A nanobody against a DUF29 protein from Nostoc

The target was a DUF29 family protein from the cyanobacterium Nostoc. Its binding site was a largely helical surface, where a hydrophobic patch was bordered by polar and acidic side chains.

Target sequence: MLNLGLDKLLWLMTQELWDLRRSILDGRYDDALVIVDELELMSRKSYIRNIRSFLIRLIIHLIKNQVEQKLTNSWVASIKGSILEIQDLNLQDNKTSHYVKQGEWEDLLDAAYDAAIDPASAEIFDGLYTPKRLQAMVEKTLIMSVGKDFLNLTYTNSQKSLPGAVDEMLSELPGGQEWQEGK

Starting nanobody sequence: QVQLQQSGGGLVQAGGSLRLSCAASGRTFSTNSMGWFRQAPGKEREFVGGINGGDGSTTYADSVRGRFTISRDDAKATVYLQMNSLKPEDTAVYYCATGEGKNFADLWGRKLIWGQGTQVTVSS

Structure prediction before any mutation:
Amino acid sequence: MLNLGLDKLLWLMTQELWDLRRSILDGRYDDALVIVDELELMSRKSYIRNIRSFLIRLIIHLIKNQVEQKLTNSWVASIKGSILEIQDLNLQDNKTSHYVKQGEWEDLLDAAYDAAIDPASAEIFDGLYTPKRLQAMVEKTLIMSVGKDFLNLTYTNSQKSLPGAVDEMLSELPGGQEWQEGK
Amino acid sequence: QVQLQQSGGGLVQAGGSLRLSCAASGRTFSTNSMGWFRQAPGKEREFVGGINGGDGSTTYADSVRGRFTISRDDAKATVYLQMNSLKPEDTAVYYCATGEGKNFADLWGRKLIWGQGTQVTVSS
């Protein structure tokens, strides 16, 4: 799947770059601008898809924390890893611009929450709660607000300082002090 | 040791406004997260909105966003819920709660300190 998807993407980008070059050489500048817009959209969609995957993983573990009231080393690794990958993916090649700006997370978080319910339902207490039951138990607004707080750390911290800032926030979640004391 | 005393509430016609107050006694809580919850008859308690203890940012449930506003007066150790454009479905007992820390996640902890509750009734 990944190799087939990457090969198809490379082929499509090669076609678009060839078409762009031809458009310029033929003096068809309106066509060229359409192709530039298409390439920019393709790039943005690819980064957003990857960010979404890590966002879903983050939200799954926030839901688990709310319901089980604990943190494990595995859950901490998942939360930290997701936030670090999101920061890396979200920073454009110029290292100053972002694909998702700080005020643009609401729709992504809402979609990630919806996608996280089934996996979280399967994991919490070994599948004790159905997705419908879990949705009734979870405070969605609080989950999304805490998710946003973790994401905001990616805009105010370098790659070197971010892990420590995430650890500080994790220590303040339910079960965070126990986790720090060696659980 | 810390107690939350609620005030405000009552009966109001649809479209009206009310302001609820939640005053803390005993301890300083200006850095603690504060939340408002409500429970309508026969329904589970639901989160209405909250204020972050650190930066004072607020969050609101979709059902009240744009109509309700949370503010805080640190000198009086009081949090307010301003409710505008009230609807019959806003009828509920409203509770304030404080967490043990500054983050919104403290509002989903098991050991919240709760106010006594304030009835809000919105007639059509």

Residues are numbered sequentially along each chain, not by an antibody scheme. All structures and binding effects were computed rather than measured, and may be mistaken.

At the start, the binder's CDR3 loop laid Phe104, Ala105, Leu107 and Trp108 over the patch formed by target Leu142, Ile143, Val146 and Pro174. Framework Phe47 rested against target Glu139, Thr141 and Leu142, and Thr59 of CDR2 hydrogen-bonded to target Ser145.

1. The binder with W108Y was predicted to bind far less avidly than the starting design. Tryptophan had covered the hydrophobic patch and hydrogen-bonded to target Asn65, whereas the variant could not be placed reliably. Tyrosine's hydroxyl may have suited this nonpolar setting poorly.

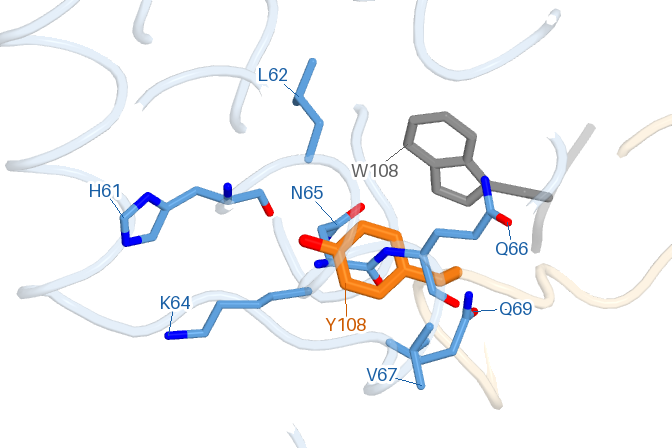
W108Y overlaid on the earlier pose, with the old side chain gray, the new one orange and target residues, including Asn65, Gln66 and Gln69, blue. Dashes in these pictures mark polar contacts in a single prediction; the description keeps to bonds found in a majority of the models.

2. With D106A applied, predicted binding was enhanced, and the mutation was kept. Both side chains only grazed target Glu172, but exchanging a carboxylate for a methyl group plausibly eased charge repulsion. Elsewhere, binder Asn52 gained a hydrogen bond to target Asp149, the backbone of binder Lys102 gained one to Glu172, and binder Asn103 reached target Met169.

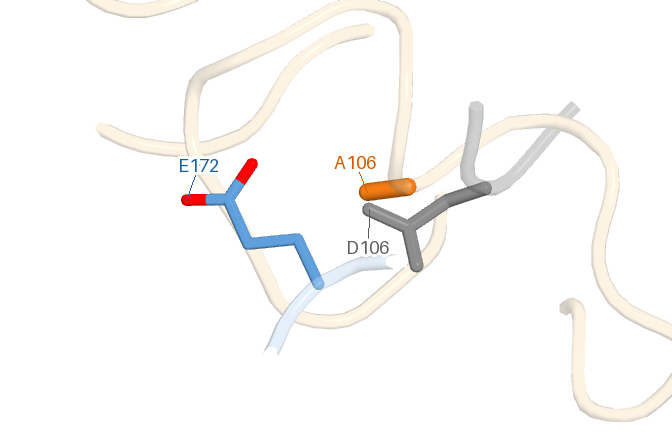
D106A beside target Glu172.

3. When the binder acquired F104R, the modelled complex was about as stable as before, so phenylalanine stayed. Arginine preserved the packing against target Leu142 and Ser145, hydrogen-bonded to Ser145 and formed a salt bridge with Asp149. Binder Asn52 and Asn103 each lost a hydrogen bond, perhaps cancelling those gains.

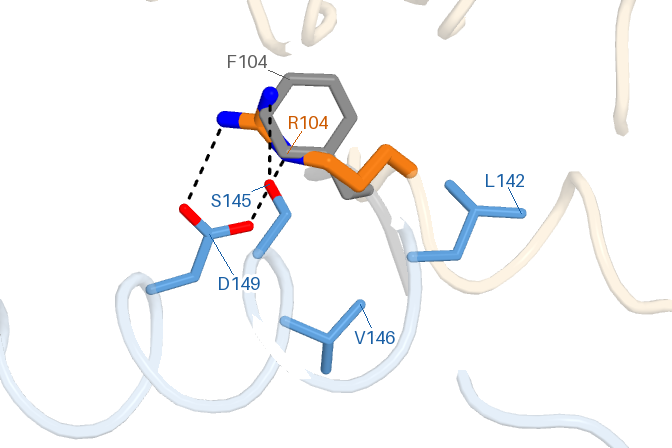
F104R with target Leu142, Ser145, Val146 and Asp149.

4. The N103F variant was much like the best design so far in predicted binding, and was set aside. The ring traded asparagine's side-chain hydrogen bond to target Glu172 for added contact with Asp149 and Glu168, while binder Lys102 formed a salt bridge with Glu168. The exchange was apparently even.

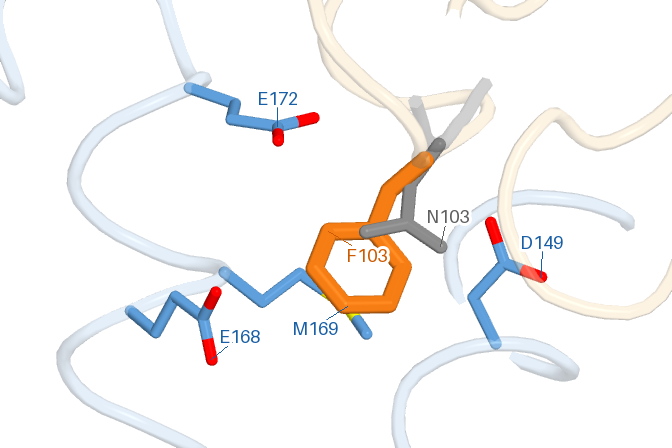
N103F with target Asp149, Glu168, Met169 and Glu172.

5. Introducing N103F/R110N gave tighter predicted binding, and both mutations were carried forward. Phe103 lay against target Asp149, Met169 and Glu172, and the binder's Lys102 salt bridge appeared again. Asn110 only brushed target Gln69, giving up Arg110's packing and backbone hydrogen bond. Since N103F alone had been neutral, R110N seemed to help, at least alongside Phe103, although the contacts did not show why.

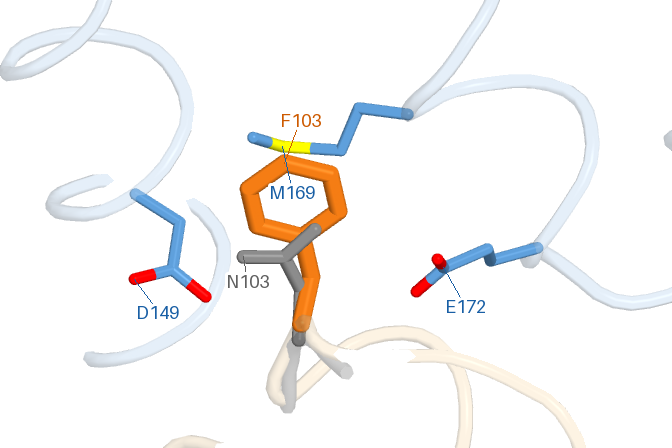
N103F with target Asp149, Met169 and Glu172.

6. The computed effect of G101V on binding was strongly negative. Valine pressed against target Glu172, which glycine had scarcely reached, but binder Lys102 lost its salt bridge and Phe47 its backbone hydrogen bond to target Glu139. A side chain here may have restricted the loop's conformation.

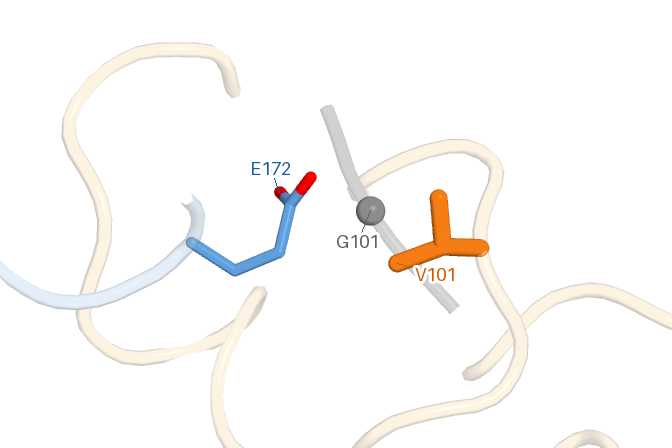
G101V beside target Glu172.

7. The binder with F104R, now alongside Phe103 and Asn110, was expected to bind far less avidly than the best design so far. Phe104 had touched target Ser145 and bonded through its backbone to Asp149, but the variant found no dependable placement. A mutation tolerated in trial 3 thus seemed to depend on its surroundings.

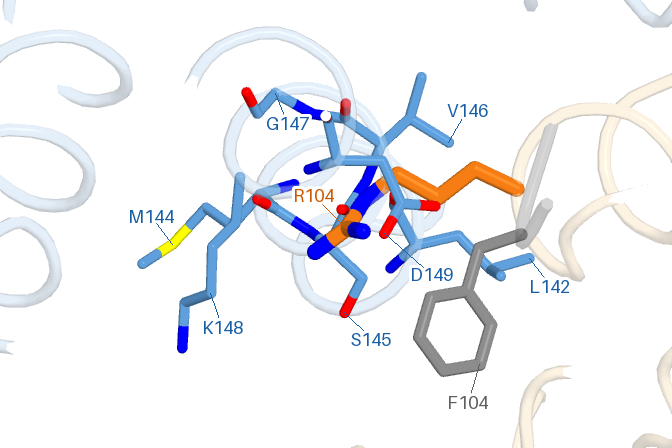
F104R overlaid on the earlier pose, near target Leu142, Ser145 and Asp149.

8. With G101K/K102R applied, predicted binding was reduced. Arg102 reproduced lysine's salt bridge to target Glu168 and backbone hydrogen bond to Glu172, while Lys101 added packing against Glu172. These contacts did not explain the decline, and neither mutation could be singled out.

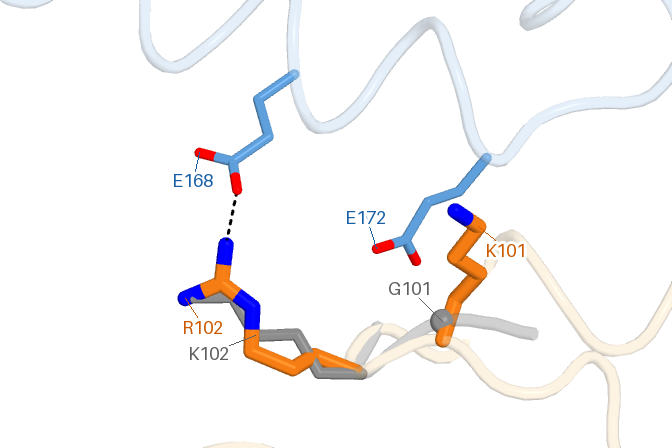
G101K/K102R with target Glu168 and Glu172.

9. When the binder acquired L107Y, the modelled complex became much less stable. Tyrosine met target Leu142 as leucine had, but the hydrogen bonds from binder Phe47 to target Glu139 and from binder Trp108 to target Asn65 disappeared. The larger ring may have displaced its neighbors.

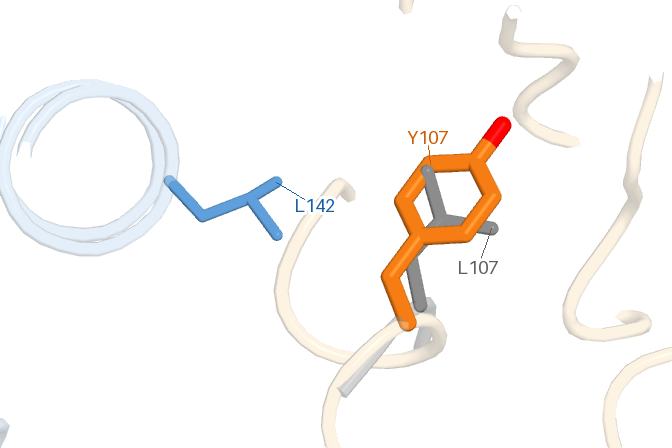
L107Y beside target Leu142.

10. The G101D/N110Y variant was predicted to be a far weaker binder than the best design so far. Gly101 and Asn110 had only skimmed target Glu172 and Gln69, respectively, yet no reliable complex emerged. An acid near Glu172 might have been repelled, though the two mutations were not separated.

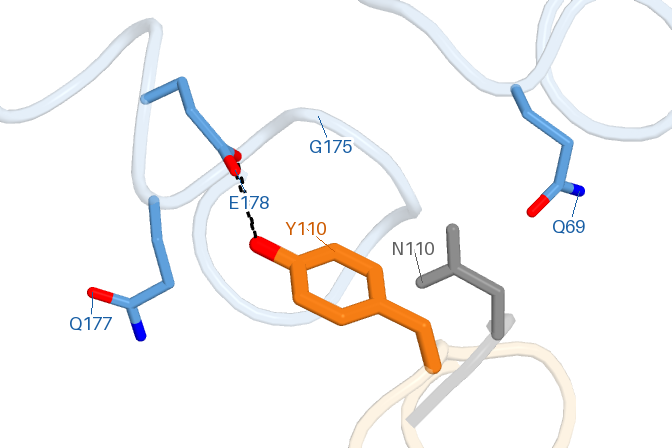
N110Y with target Gln69, Gly175, Gln177 and Glu178.

11. Introducing G101T/L107E gave much looser predicted binding, with no well-defined placement. Glutamate put a charge where leucine had met the nonpolar target Leu142, and threonine replaced a flexible glycine near target Glu172. Either change, or both, could have been responsible.

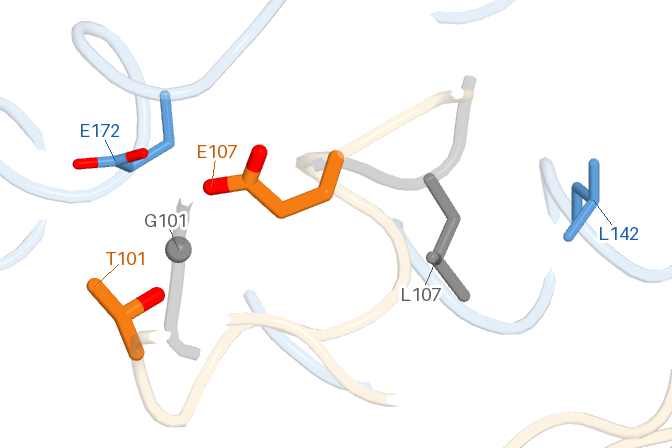
G101T/L107E with target Leu142 and Glu172.

12. The computed effect of W108L on binding was positive, and the mutation was kept. Leucine gave up the hydrogen bond to target Asn65 and contact with Leu62 and Leu173. It still covered Gln66, Leu142, Ile143, Val146 and Pro174, and kept the backbone bond to Gln69. Binder Phe104 gained contact with target Leu142, and binder Asn110 with Gln69. A compact, wholly nonpolar side chain may have let the loop settle closer, which would also fit the result with tyrosine.

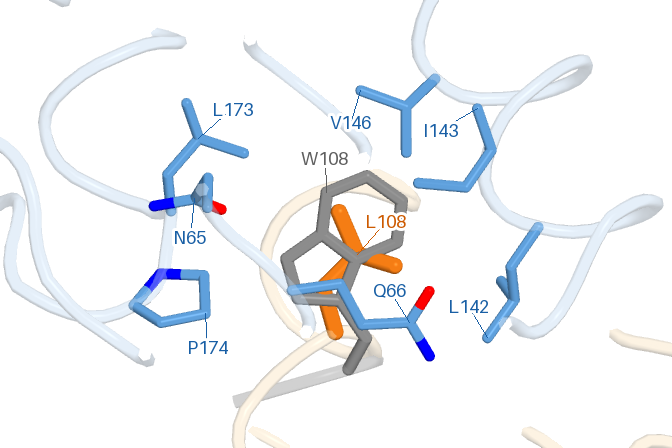
W108L with target Asn65, Gln66, Leu142, Ile143, Val146 and Pro174.

13. The binder with A106G was predicted to bind far less avidly than the best design so far. Alanine's light touch on target Glu172 vanished, the binder shifted, and its Phe104 lost the backbone hydrogen bond to target Asp149. Taken with trial 2, this suggested that alanine both avoided a negative charge and restrained the loop.

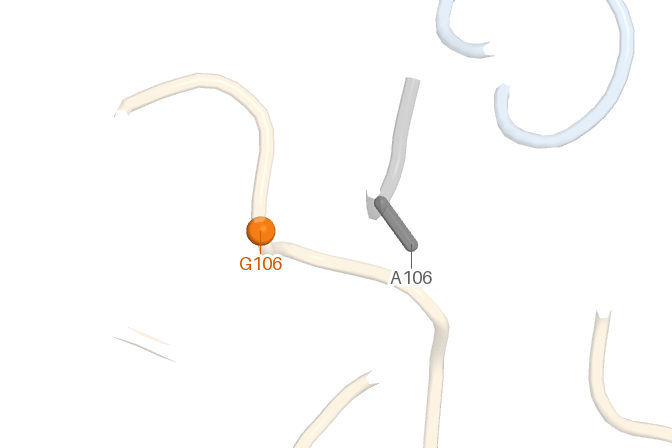
A106G, with the old binder overlaid on the new pose and no target residue near enough to draw.

14. With A105M applied, predicted binding was reduced. Methionine extended alanine's contacts with target Glu172 and Leu173 to Val146, Phe150 and Met169. However, binder Phe103 parted from target Glu168, and binder Phe104 lost its backbone bond to Asp149. The extra bulk may have pushed these neighbors away.

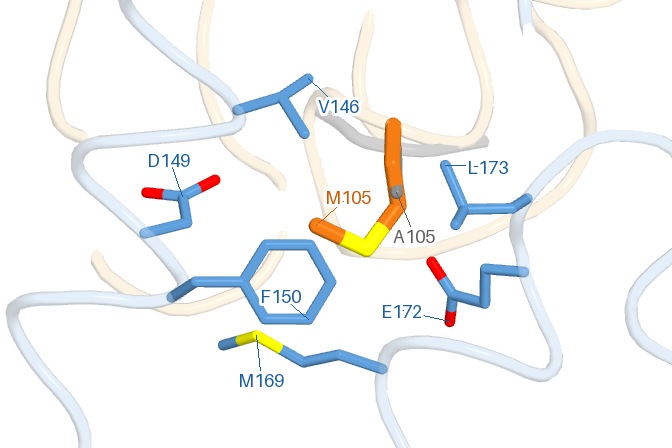
A105M with target Val146, Phe150, Met169, Glu172 and Leu173.

15. When the binder acquired A105M/A106M, the modelled complex was far less stable and its geometry uncertain. Both alanines had sat near target Glu172. The loss exceeded that with A105M alone, suggesting that a second long side chain added to the crowding.

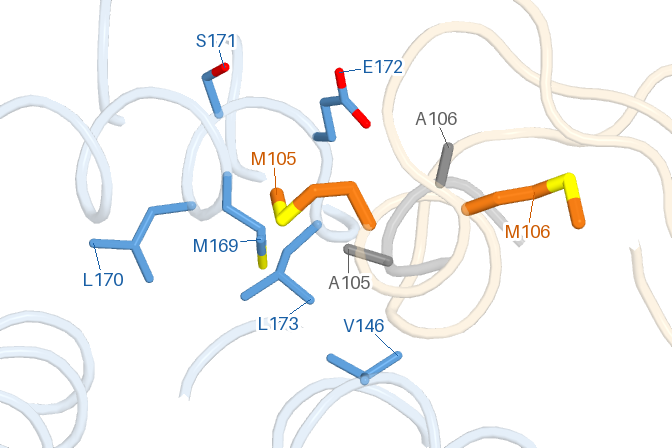
A105M/A106M overlaid on the earlier pose, near target Val146, Met169, Glu172 and Leu173.

16. The G109D variant was computed to be a far weaker binder than the best design so far. Glycine had lightly touched target Gln69 and Pro174, while the variant gave no trustworthy complex. Aspartate may have lacked room, or its charge may have suited the acidic surface poorly.

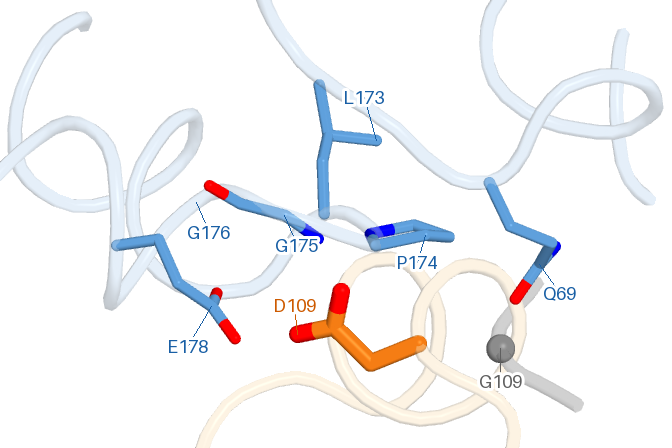
G109D overlaid on the earlier pose, near target Gln69, Pro174 and Glu178.

17. Introducing F104E gave much looser predicted binding. Phenylalanine had spanned target Leu142, Ser145, Val146 and Asp149, and without it the binder's position was uncertain. Glutamate probably sacrificed nonpolar packing while bringing a like charge toward Asp149.

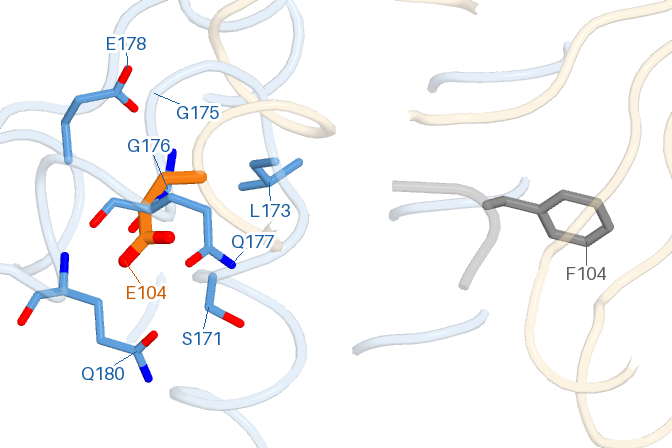
F104E overlaid on the earlier pose, with target Ser171, Leu173, Gln177 and Glu178.

The best design overall came from trial 12. It carried N103F/D106A/W108L/R110N and was predicted to bind far better than the starting nanobody.

Final sequence: QVQLQQSGGGLVQAGGSLRLSCAASGRTFSTNSMGWFRQAPGKEREFVGGINGGDGSTTYADSVRGRFTISRDDAKATVYLQMNSLKPEDTAVYYCATGEGKFFAALLGNKLIWGQGTQVTVSS

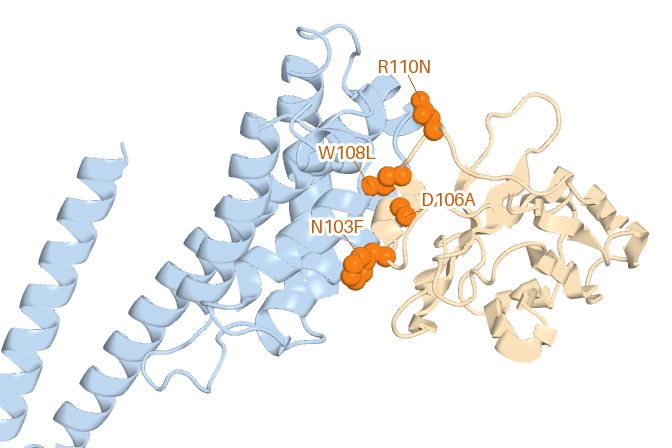
The final complex, with the target pale blue, the binder pale orange and the side chains of N103F/D106A/W108L/R110N as orange spheres.

The predictions favored a binder that covered the target's hydrophobic patch with nonpolar side chains: phenylalanine at 104 and leucines at 107 and 108, supported by framework Phe47. Around the rim, binder Lys102 paired with target Glu168, binder Asn52 and Thr59 hydrogen-bonded to target Asp149 and Ser145, and the CDR3 backbone bonded to target Gln69, Asp149 and Glu172. Binder Phe103, lying on target Met169, was favored in combination with Asn110.

Between these anchors, the predictions favored small binder residues, with glycine at 101 and 109 and alanine at 105 and 106. They disfavored tyrosine at 107 or 108, extra bulk at 101 or 105, glycine at 106, acids at 104, 106 or 109, and arginine at 104 once Phe103 and Asn110 were present. New contacts tended not to help when they cost neighboring residues their hydrogen bonds.